Target, a bacterial restriction endonuclease subunit S (possibly one domain of it): MRLGDVCTKISSGATPKGGKEAYKPFGIPLIRSQNVLDWSFTGNGLAFIDEVQAAALANVEVEPHDILLNITGDSVARACMVPGWCTPARVNQHVFIVRPGSDLDPTFLLCFLQSSKPLLLKLASSGATRNALTKGMIEDLEVELPDIETQRAIASLIGQIQQKIILNQQINDYLAA
Starting binder, a 72-residue minibinder: SLLERLLEPYALASGILDAIMAAHHHHHHHHHHDDDDDEELREEAQELIVLLFEEAREIFEEEKEKRRRRRR

Backbone model:
Amino acid sequence: MRLGDVCTKISSGATPKGGKEAYKPFGIPLIRSQNVLDWSFTGNGLAFIDEVQAAALANVEVEPHDILLNITGDSVARACMVPGWCTPARVNQHVFIVRPGSDLDPTFLLCFLQSSKPLLLKLASSGATRNALTKGMIEDLEVELPDIETQRAIASLIGQIQQKIILNQQINDYLAA
Amino acid sequence: SLLERLLEPYALASGILDAIMAAHHHHHHHHHHDDDDDEELREEAQELIVLLFEEAREIFEEEKEKRRRRRR
């Protein structure tokens, strides 16, 4: 089936008027490609906008469990799940929101996009604009979906391994300090 | 069932991850801490996750193909 048929949103946002000079010291997060790493999100350099700026970007509000996908530049095809603390937020033009529908588990979607990264890089390099993924390219990705209970079982196993990685990194950081 | 077929790949992946983490932790105790080593560990662990996911998809595709053949 097509990925677009099982997602409720695939879209990017925009940079607020004034560019970087219009960002605020705090407020509503504006997520940029630098915040999206493979499998993880970083708050380093996170930009903020005020409520007026966010209202102009209401069509690209980031919700819990959204998958963020970089679609331009050197970081193209990096993907992660947005952390709960960083919602509600907005994205700029370099990040897709990929929102799973009720038949697609969010962790399964992240795994699918990460396993598809070689294909995504090939698609990005083959378009009229180099290092760019289009909405159509993402919507047209072919995905084989087991039933939702099977997806959740697979996601649970992968999540346990992810938690082992995260916990070991935190312990190592503590001991090194 | 599909879940039963996933237990072996999961157990193998979890054991390999434990070994990778143990070896990396031991290395840090004997050598100066290095950000490149931490990034390599993360990349190896992330590749393992992708391999587990791909194995799970292959098992699912095999079960789907068997069910389609039985319906004929």

Subunit S is the part of a type I restriction enzyme that recognizes the DNA sequence. The site on it is mostly helical. Phe108, Cys111, Phe112 and Ser115 line one stretch, and Ile154, Leu157, Ile158, Ile161 and Ile165 form a greasy ridge along another. Around these lie polar and charged residues: Glu144, Lys164, Asn168 and Asn172, plus a loop with Asp38 and Trp39.

The binder lays two helices against this surface. In helix 1, Leu3, Leu6, Tyr10 and Leu17 follow the ridge, while Asp18 pairs with the target's Lys164. In helix 2, Gln46, Ile49, Val50, Phe53 and Phe60 run from the Trp39 loop towards Pro146. Nothing here has been tested at the bench: the structures and the verdicts on binding are all a model's predictions.

## Mutant 1: F60W

How would binding to the target shift if the binder took on F60W? It would probably strengthen, so the substitution is carried forward. Position 60 sits late in helix 2, where Phe60 rests on the target's Pro146 alone. Trp60 reaches Glu144, Leu145, Pro146 and Thr150. A likely reason is size: the larger aromatic side chain covers more of the target.

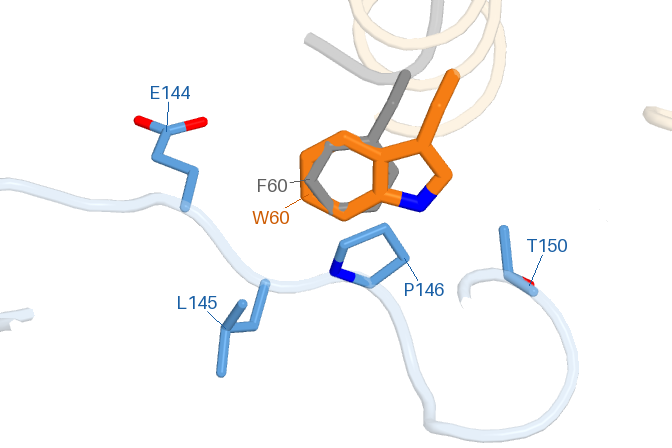
F60W in close-up, with the old side chain gray, the new one orange, and the target's Glu144, Leu145, Pro146 and Thr150 blue. In every panel, a dashed line is a polar contact in that particular model; the text goes by what most predictions agree on, which may be fewer bonds.

## Mutant 2: V50T

Could you describe how the V50T mutant fares against the current lead? Far worse, by prediction, and Val50 stays. In the middle of helix 2, Val50 lies against the target's Gln114 and Ser115. With Thr50 the model no longer settles on a reliable placement, so there are no new contacts to read. The two side chains are similar in size, so the added polarity may be what hurts, though the contacts cannot confirm it.

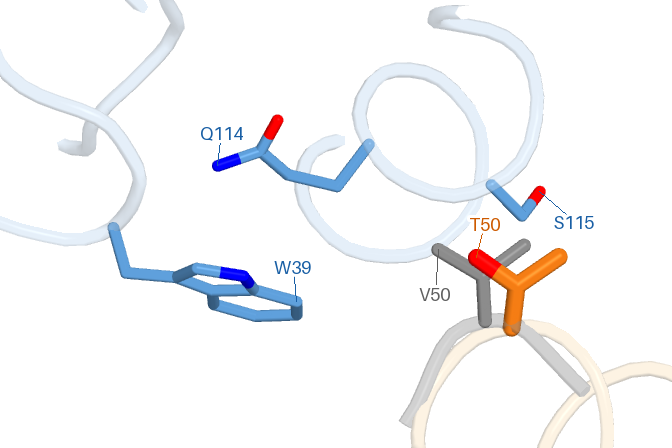
V50T in close-up, beside the target's Trp39, Gln114 and Ser115.

## Mutant 3: L41Y and E61R

Does the mutant with L41Y and E61R bind the target more tightly or more loosely than the current lead? More tightly, the model predicts, and both substitutions are kept. Near the start of helix 2, Leu41 only grazes the target's Asn168; Tyr41 hydrogen-bonds to Asn168 and also touches Gln169. Further along, Glu61 sits near the target's Glu144, like charge facing like, whereas Arg61 forms a salt bridge with it. Relief of that repulsion plausibly helps, but the pair is tried together, so neither change can claim the gain.

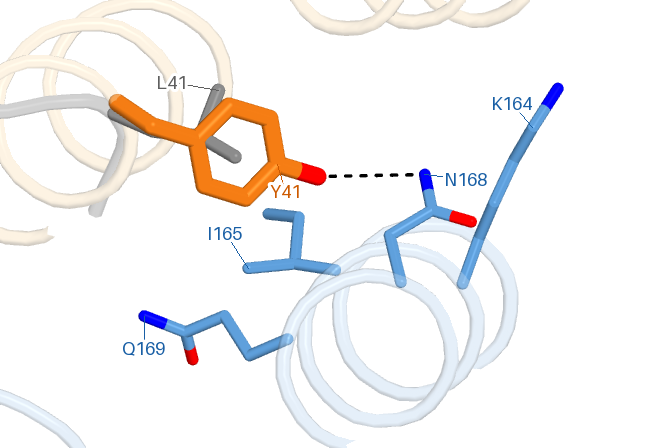
L41Y in close-up, with the target's Lys164, Ile165, Asn168 and Gln169.

## Mutant 4: L17K and Q46M

How would binding shift if the binder took on L17K and Q46M? It would likely weaken, and by a wide margin, so neither is kept. In helix 1, Leu17 nestles against the target's Lys164 and Ile165. In helix 2, Gln46 hydrogen-bonds to the backbone of the target's Asp38 and covers Trp39. The model finds no dependable placement for the mutant. Lys17 would bring a positive charge towards Lys164, a plausible source of trouble, but the two changes cannot be separated here.

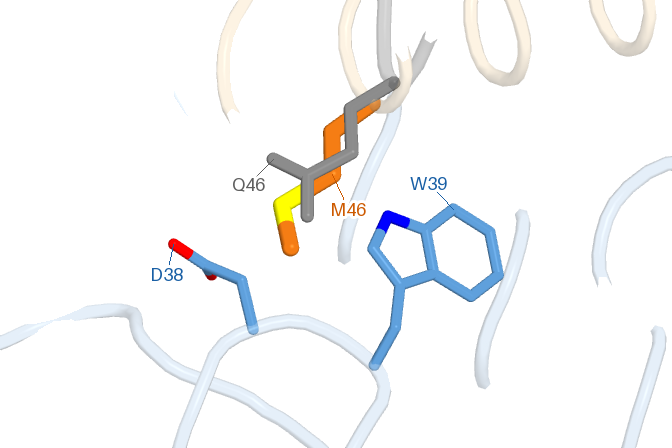
Q46M in close-up, with the target's Asp38 and Trp39.

## Mutant 5: D38L and Q46N

How does the mutant with D38L and Q46N compare with the current lead? About equally, by prediction, and the lead stays as it is. Asp38, at the start of helix 2, lies near the target's Asp173, an unfavorable match of charges; Leu38 touches Asn172 instead. Asn46 keeps its contact with the target's Trp39 but loses the hydrogen bond to Asp38's backbone. The gains and losses may roughly cancel.

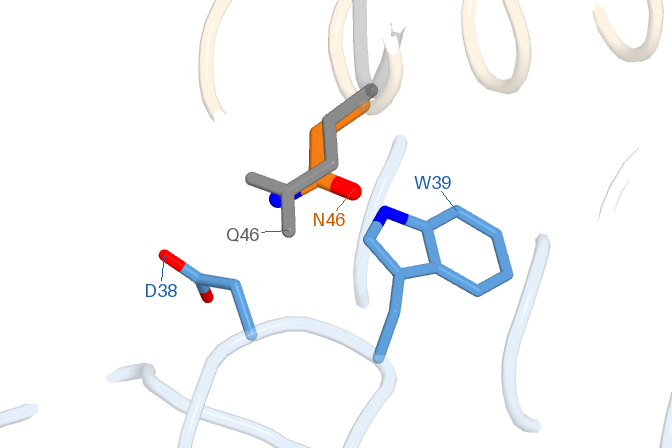
Q46N in close-up, with the target's Asp38 and Trp39.

## Mutant 6: R67E

Does the R67E mutant bind more tightly or more loosely than the current lead? Neither; it is expected to bind about as well, and Arg67 stays. This position lies near the end of helix 2, and neither Arg67 nor Glu67 makes a lasting contact with the target. That probably explains why even a reversal of charge matters so little.

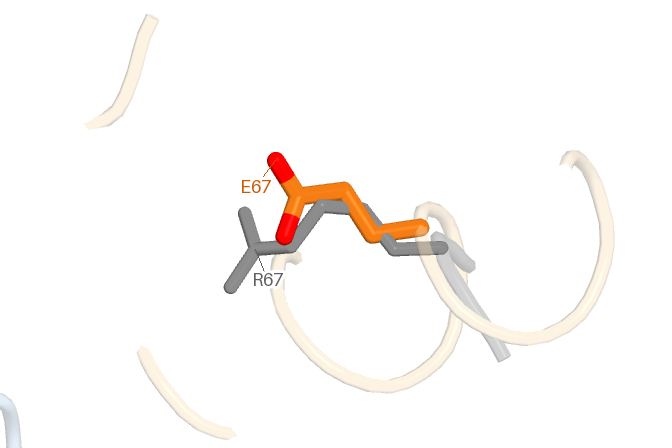
R67E in close-up, with no target residue near enough to be drawn.

## Mutant 7: F53I

How would binding shift if the binder took on F53I? It would likely weaken a great deal, so Phe53 stays. Phe53, in the middle of helix 2, fits among the target's Phe108, Cys111, Phe112, Ser115 and Ile154. With Ile53 the model cannot place the binder reliably. Isoleucine is greasy too, so the likely loss is the size and aromatic character of the ring.

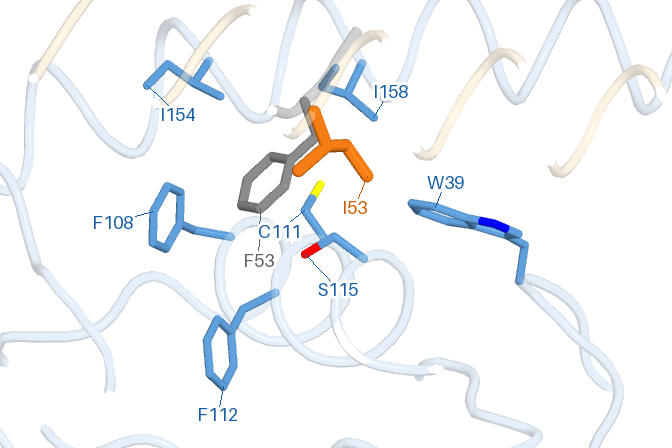
F53I in close-up, with the target's Trp39, Phe108, Cys111, Phe112, Ser115, Ile154 and Ile158.

## Mutant 8: L3M, M21T and F53M

How does the mutant with L3M, M21T and F53M fare against the current lead? Far worse, by prediction, and none of the three is kept. Met3 touches the target's Ala153 a little more firmly than Leu3 does. Thr21 hydrogen-bonds to Asn168 but gives up Met21's contact with Asn172. Met53 still meets most of Phe53's neighbors. Elsewhere, Gln46 loses its contacts with Asp38 and Trp39, and Lys64 its salt bridge with Glu144. Those losses fit the verdict, but which substitution causes them is unclear.

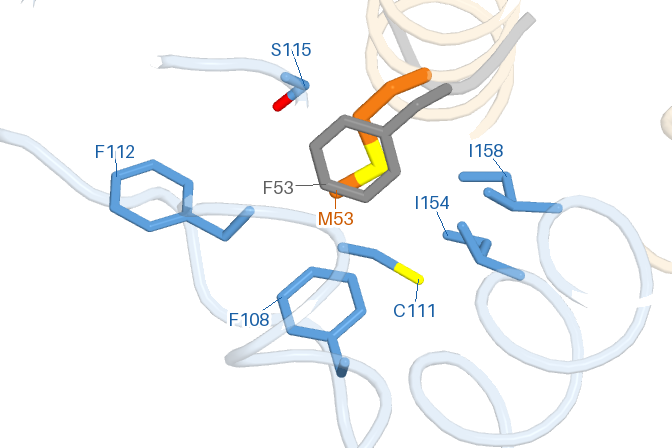
F53M in close-up, with the target's Phe108, Cys111, Phe112, Ser115, Ile154 and Ile158.

## Mutant 9: Y41E

Is the Y41E mutant predicted to bind more tightly or more loosely than the current lead? Neither; it comes out about level, and Tyr41 stays. Glu41 gives up the ring's contacts with the target's Asn168 and Gln169, yet it hydrogen-bonds to both Asn168 and Asn172. Polar contact seems able to stand in for the aromatic ring here.

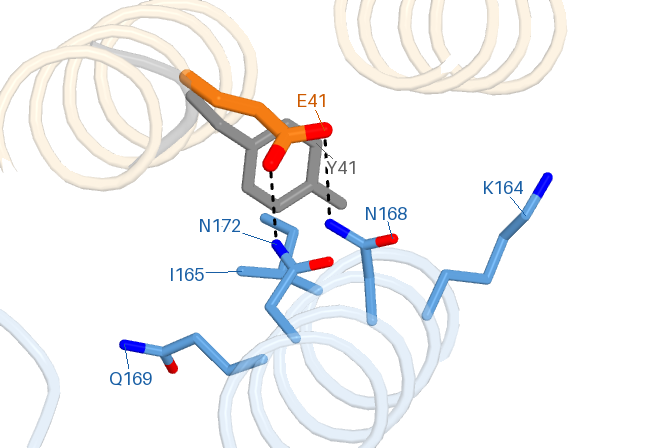
Y41E in close-up, with the target's Lys164, Ile165, Asn168, Gln169 and Asn172.

## Mutant 10: S14M, H25N and I49M

How would binding shift if the binder took on S14M, H25N and I49M? It would probably strengthen, and all three are carried forward. In helix 1, Ser14 hydrogen-bonds to the target's Lys164, while Met14 lies against Ile161 and Lys164. Asn25 hydrogen-bonds to Asn168 and Asn172, where His25 makes only slight contact. In helix 2, Met49 keeps Ile49's neighbors, Trp39, Ile158, Gln162 and Ile165, and adds Ile161. More greasy contact along the ridge may explain the gain, but no single change can be credited.

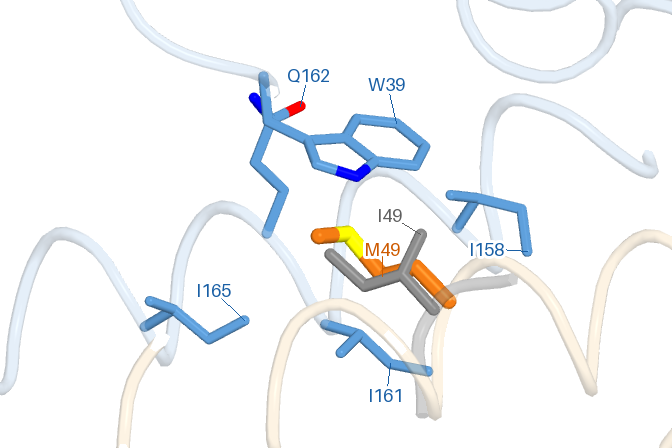
I49M in close-up, with the target's Trp39, Ile158, Ile161, Gln162 and Ile165.

## Mutant 11: D18E, M21L and M49R

How does the mutant with D18E, M21L and M49R compare with the current lead? It fares worse, by prediction, and the lead is unchanged. Glu18 keeps the salt bridge with the target's Lys164. Leu21 loses Met21's contact with Ile165. Arg49 holds all of Met49's contacts and adds a hydrogen bond to Gln162. Even so, a charged side chain on a greasy ridge may be costly. The trio does not show which change is to blame.

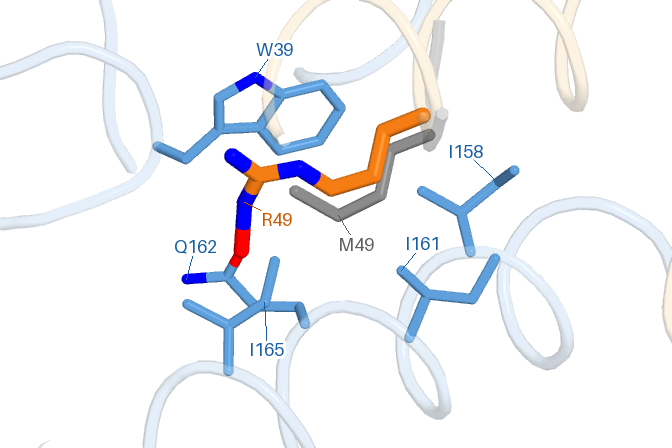
M49R in close-up, with the target's Trp39, Ile158, Ile161, Gln162 and Ile165.

## Mutant 12: Y10G, D18E and Q46S

Does the mutant with Y10G, D18E and Q46S bind more tightly or more loosely than the current lead? Neither, the model expects; it binds about as well, and nothing is carried forward. Gly10 all but gives up Tyr10's contacts with the target's Leu157 and Gln160. Glu18 keeps the salt bridge with Lys164, and Ser46 hydrogen-bonds to Trp39. New contacts from Met14, Leu17 and Leu52 may make up for the missing ring.

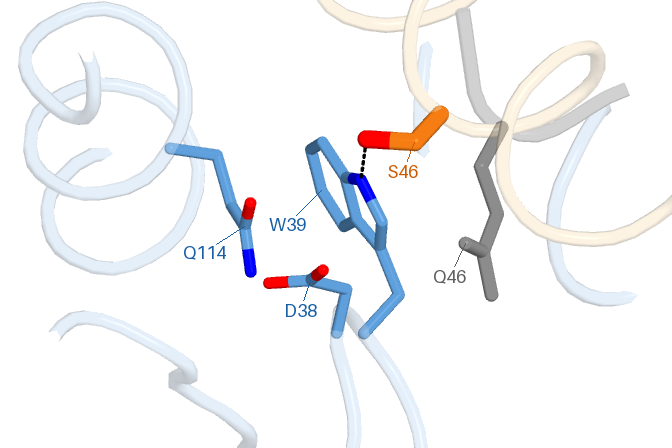
Q46S in close-up, with the target's Asp38, Trp39 and Gln114.

## Mutant 13: S1G and D18E

How would binding shift if the binder took on S1G and D18E? It would probably not shift, and the lead stays. Residue 1, in the loop before helix 1, has no lasting contact with the target either way. Glu18 carries the same charge as Asp18 and keeps the salt bridge with Lys164, which likely explains the tie.

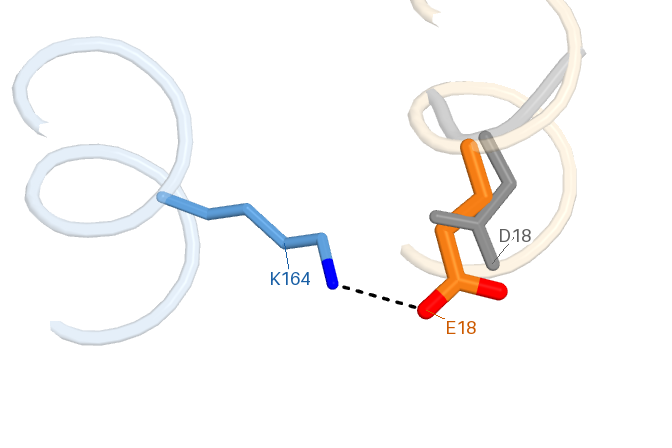
D18E in close-up, with the target's Lys164.

## Mutant 14: Q46N and R61Y

How does the mutant with Q46N and R61Y fare against the current lead? About equally, by prediction, so neither is adopted. Asn46 still covers the target's Trp39 but lacks the hydrogen bond to Asp38's backbone. Tyr61 swaps Arg61's salt bridge with Glu144 for simple contact. That suggests the salt bridge is not essential, at least in this pairing.

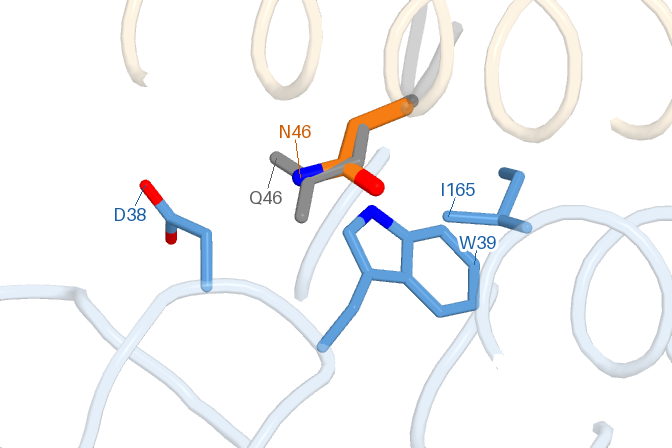
Q46N in close-up, with the target's Asp38, Trp39 and Ile165.

## Mutant 15: Q46S

Is the Q46S mutant, now on its own, predicted to bind more tightly or more loosely than the current lead? Neither; it matches the lead, and Gln46 stays. Ser46 trades the hydrogen bond to Asp38's backbone and the cover over Trp39 for a hydrogen bond to Trp39. A small, neutral, polar side chain seems to be enough here.

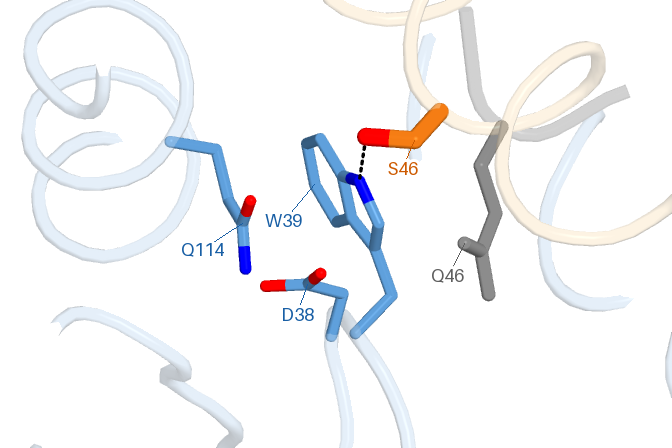
Q46S in close-up, with the target's Asp38, Trp39 and Gln114.

## Mutant 16: L3I and Q46D

How would binding shift if the binder took on L3I and Q46D? It would likely weaken sharply, so neither is kept. Ile3 has a lighter hold on the target's Ala153 than Leu3. Asp46 still touches Trp39 but loses the hydrogen bond to Asp38's backbone. Since neutral Ser46 is tolerated, a negative charge near the target's Asp38 is a reasonable suspect, though L3I may share the blame.

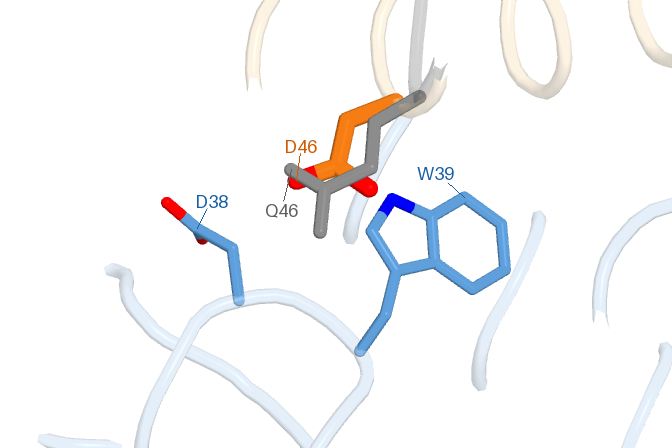
Q46D in close-up, with the target's Asp38 and Trp39.

## The design that stands

The best design is the tenth mutant, which carries F60W, L41Y, E61R, S14M, H25N and I49M. It is predicted to bind far better than the starting binder.

Final binder: SLLERLLEPYALAMGILDAIMAAHNHHHHHHHHDDDDDEEYREEAQELMVLLFEEAREIWREEKEKRRRRRR

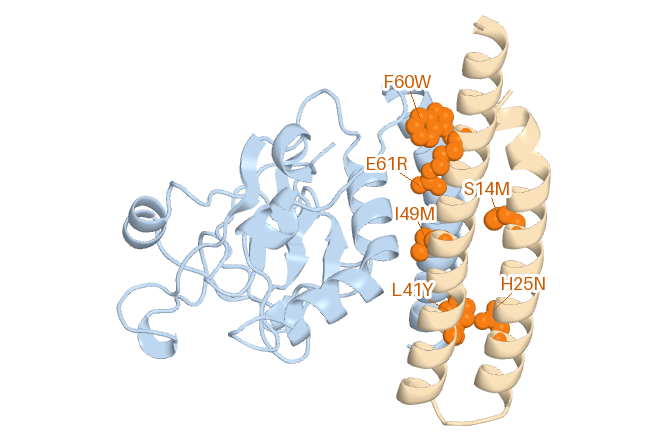
The whole final complex, target pale blue and binder pale orange, with the side chains that differ from the start as orange spheres.

## What this target wants from a binder

The predictions favor a greasy core on helix 2. Position 53 wants phenylalanine among Phe108, Cys111 and Phe112: isoleucine alone is costly, and methionine appears in a set that fails. Position 50 wants valine, not threonine. Position 60 favors tryptophan over phenylalanine. At position 49, methionine belongs to a winning set and arginine to a losing one, which hints at a greasy side chain without proving it.

At the rim, charge and polarity matter more. Position 18 wants a negative charge facing Lys164, and aspartate or glutamate will do. Position 41 accepts tyrosine or glutamate near Asn168. Position 61 does well with arginine facing Glu144, though tyrosine also holds level in a pair. Position 46 takes glutamine or serine, and probably asparagine; aspartate there is best avoided. On helix 1, keeping Leu17 looks prudent, since lysine there is part of a failed pair. Position 67, out of the target's reach, matters little.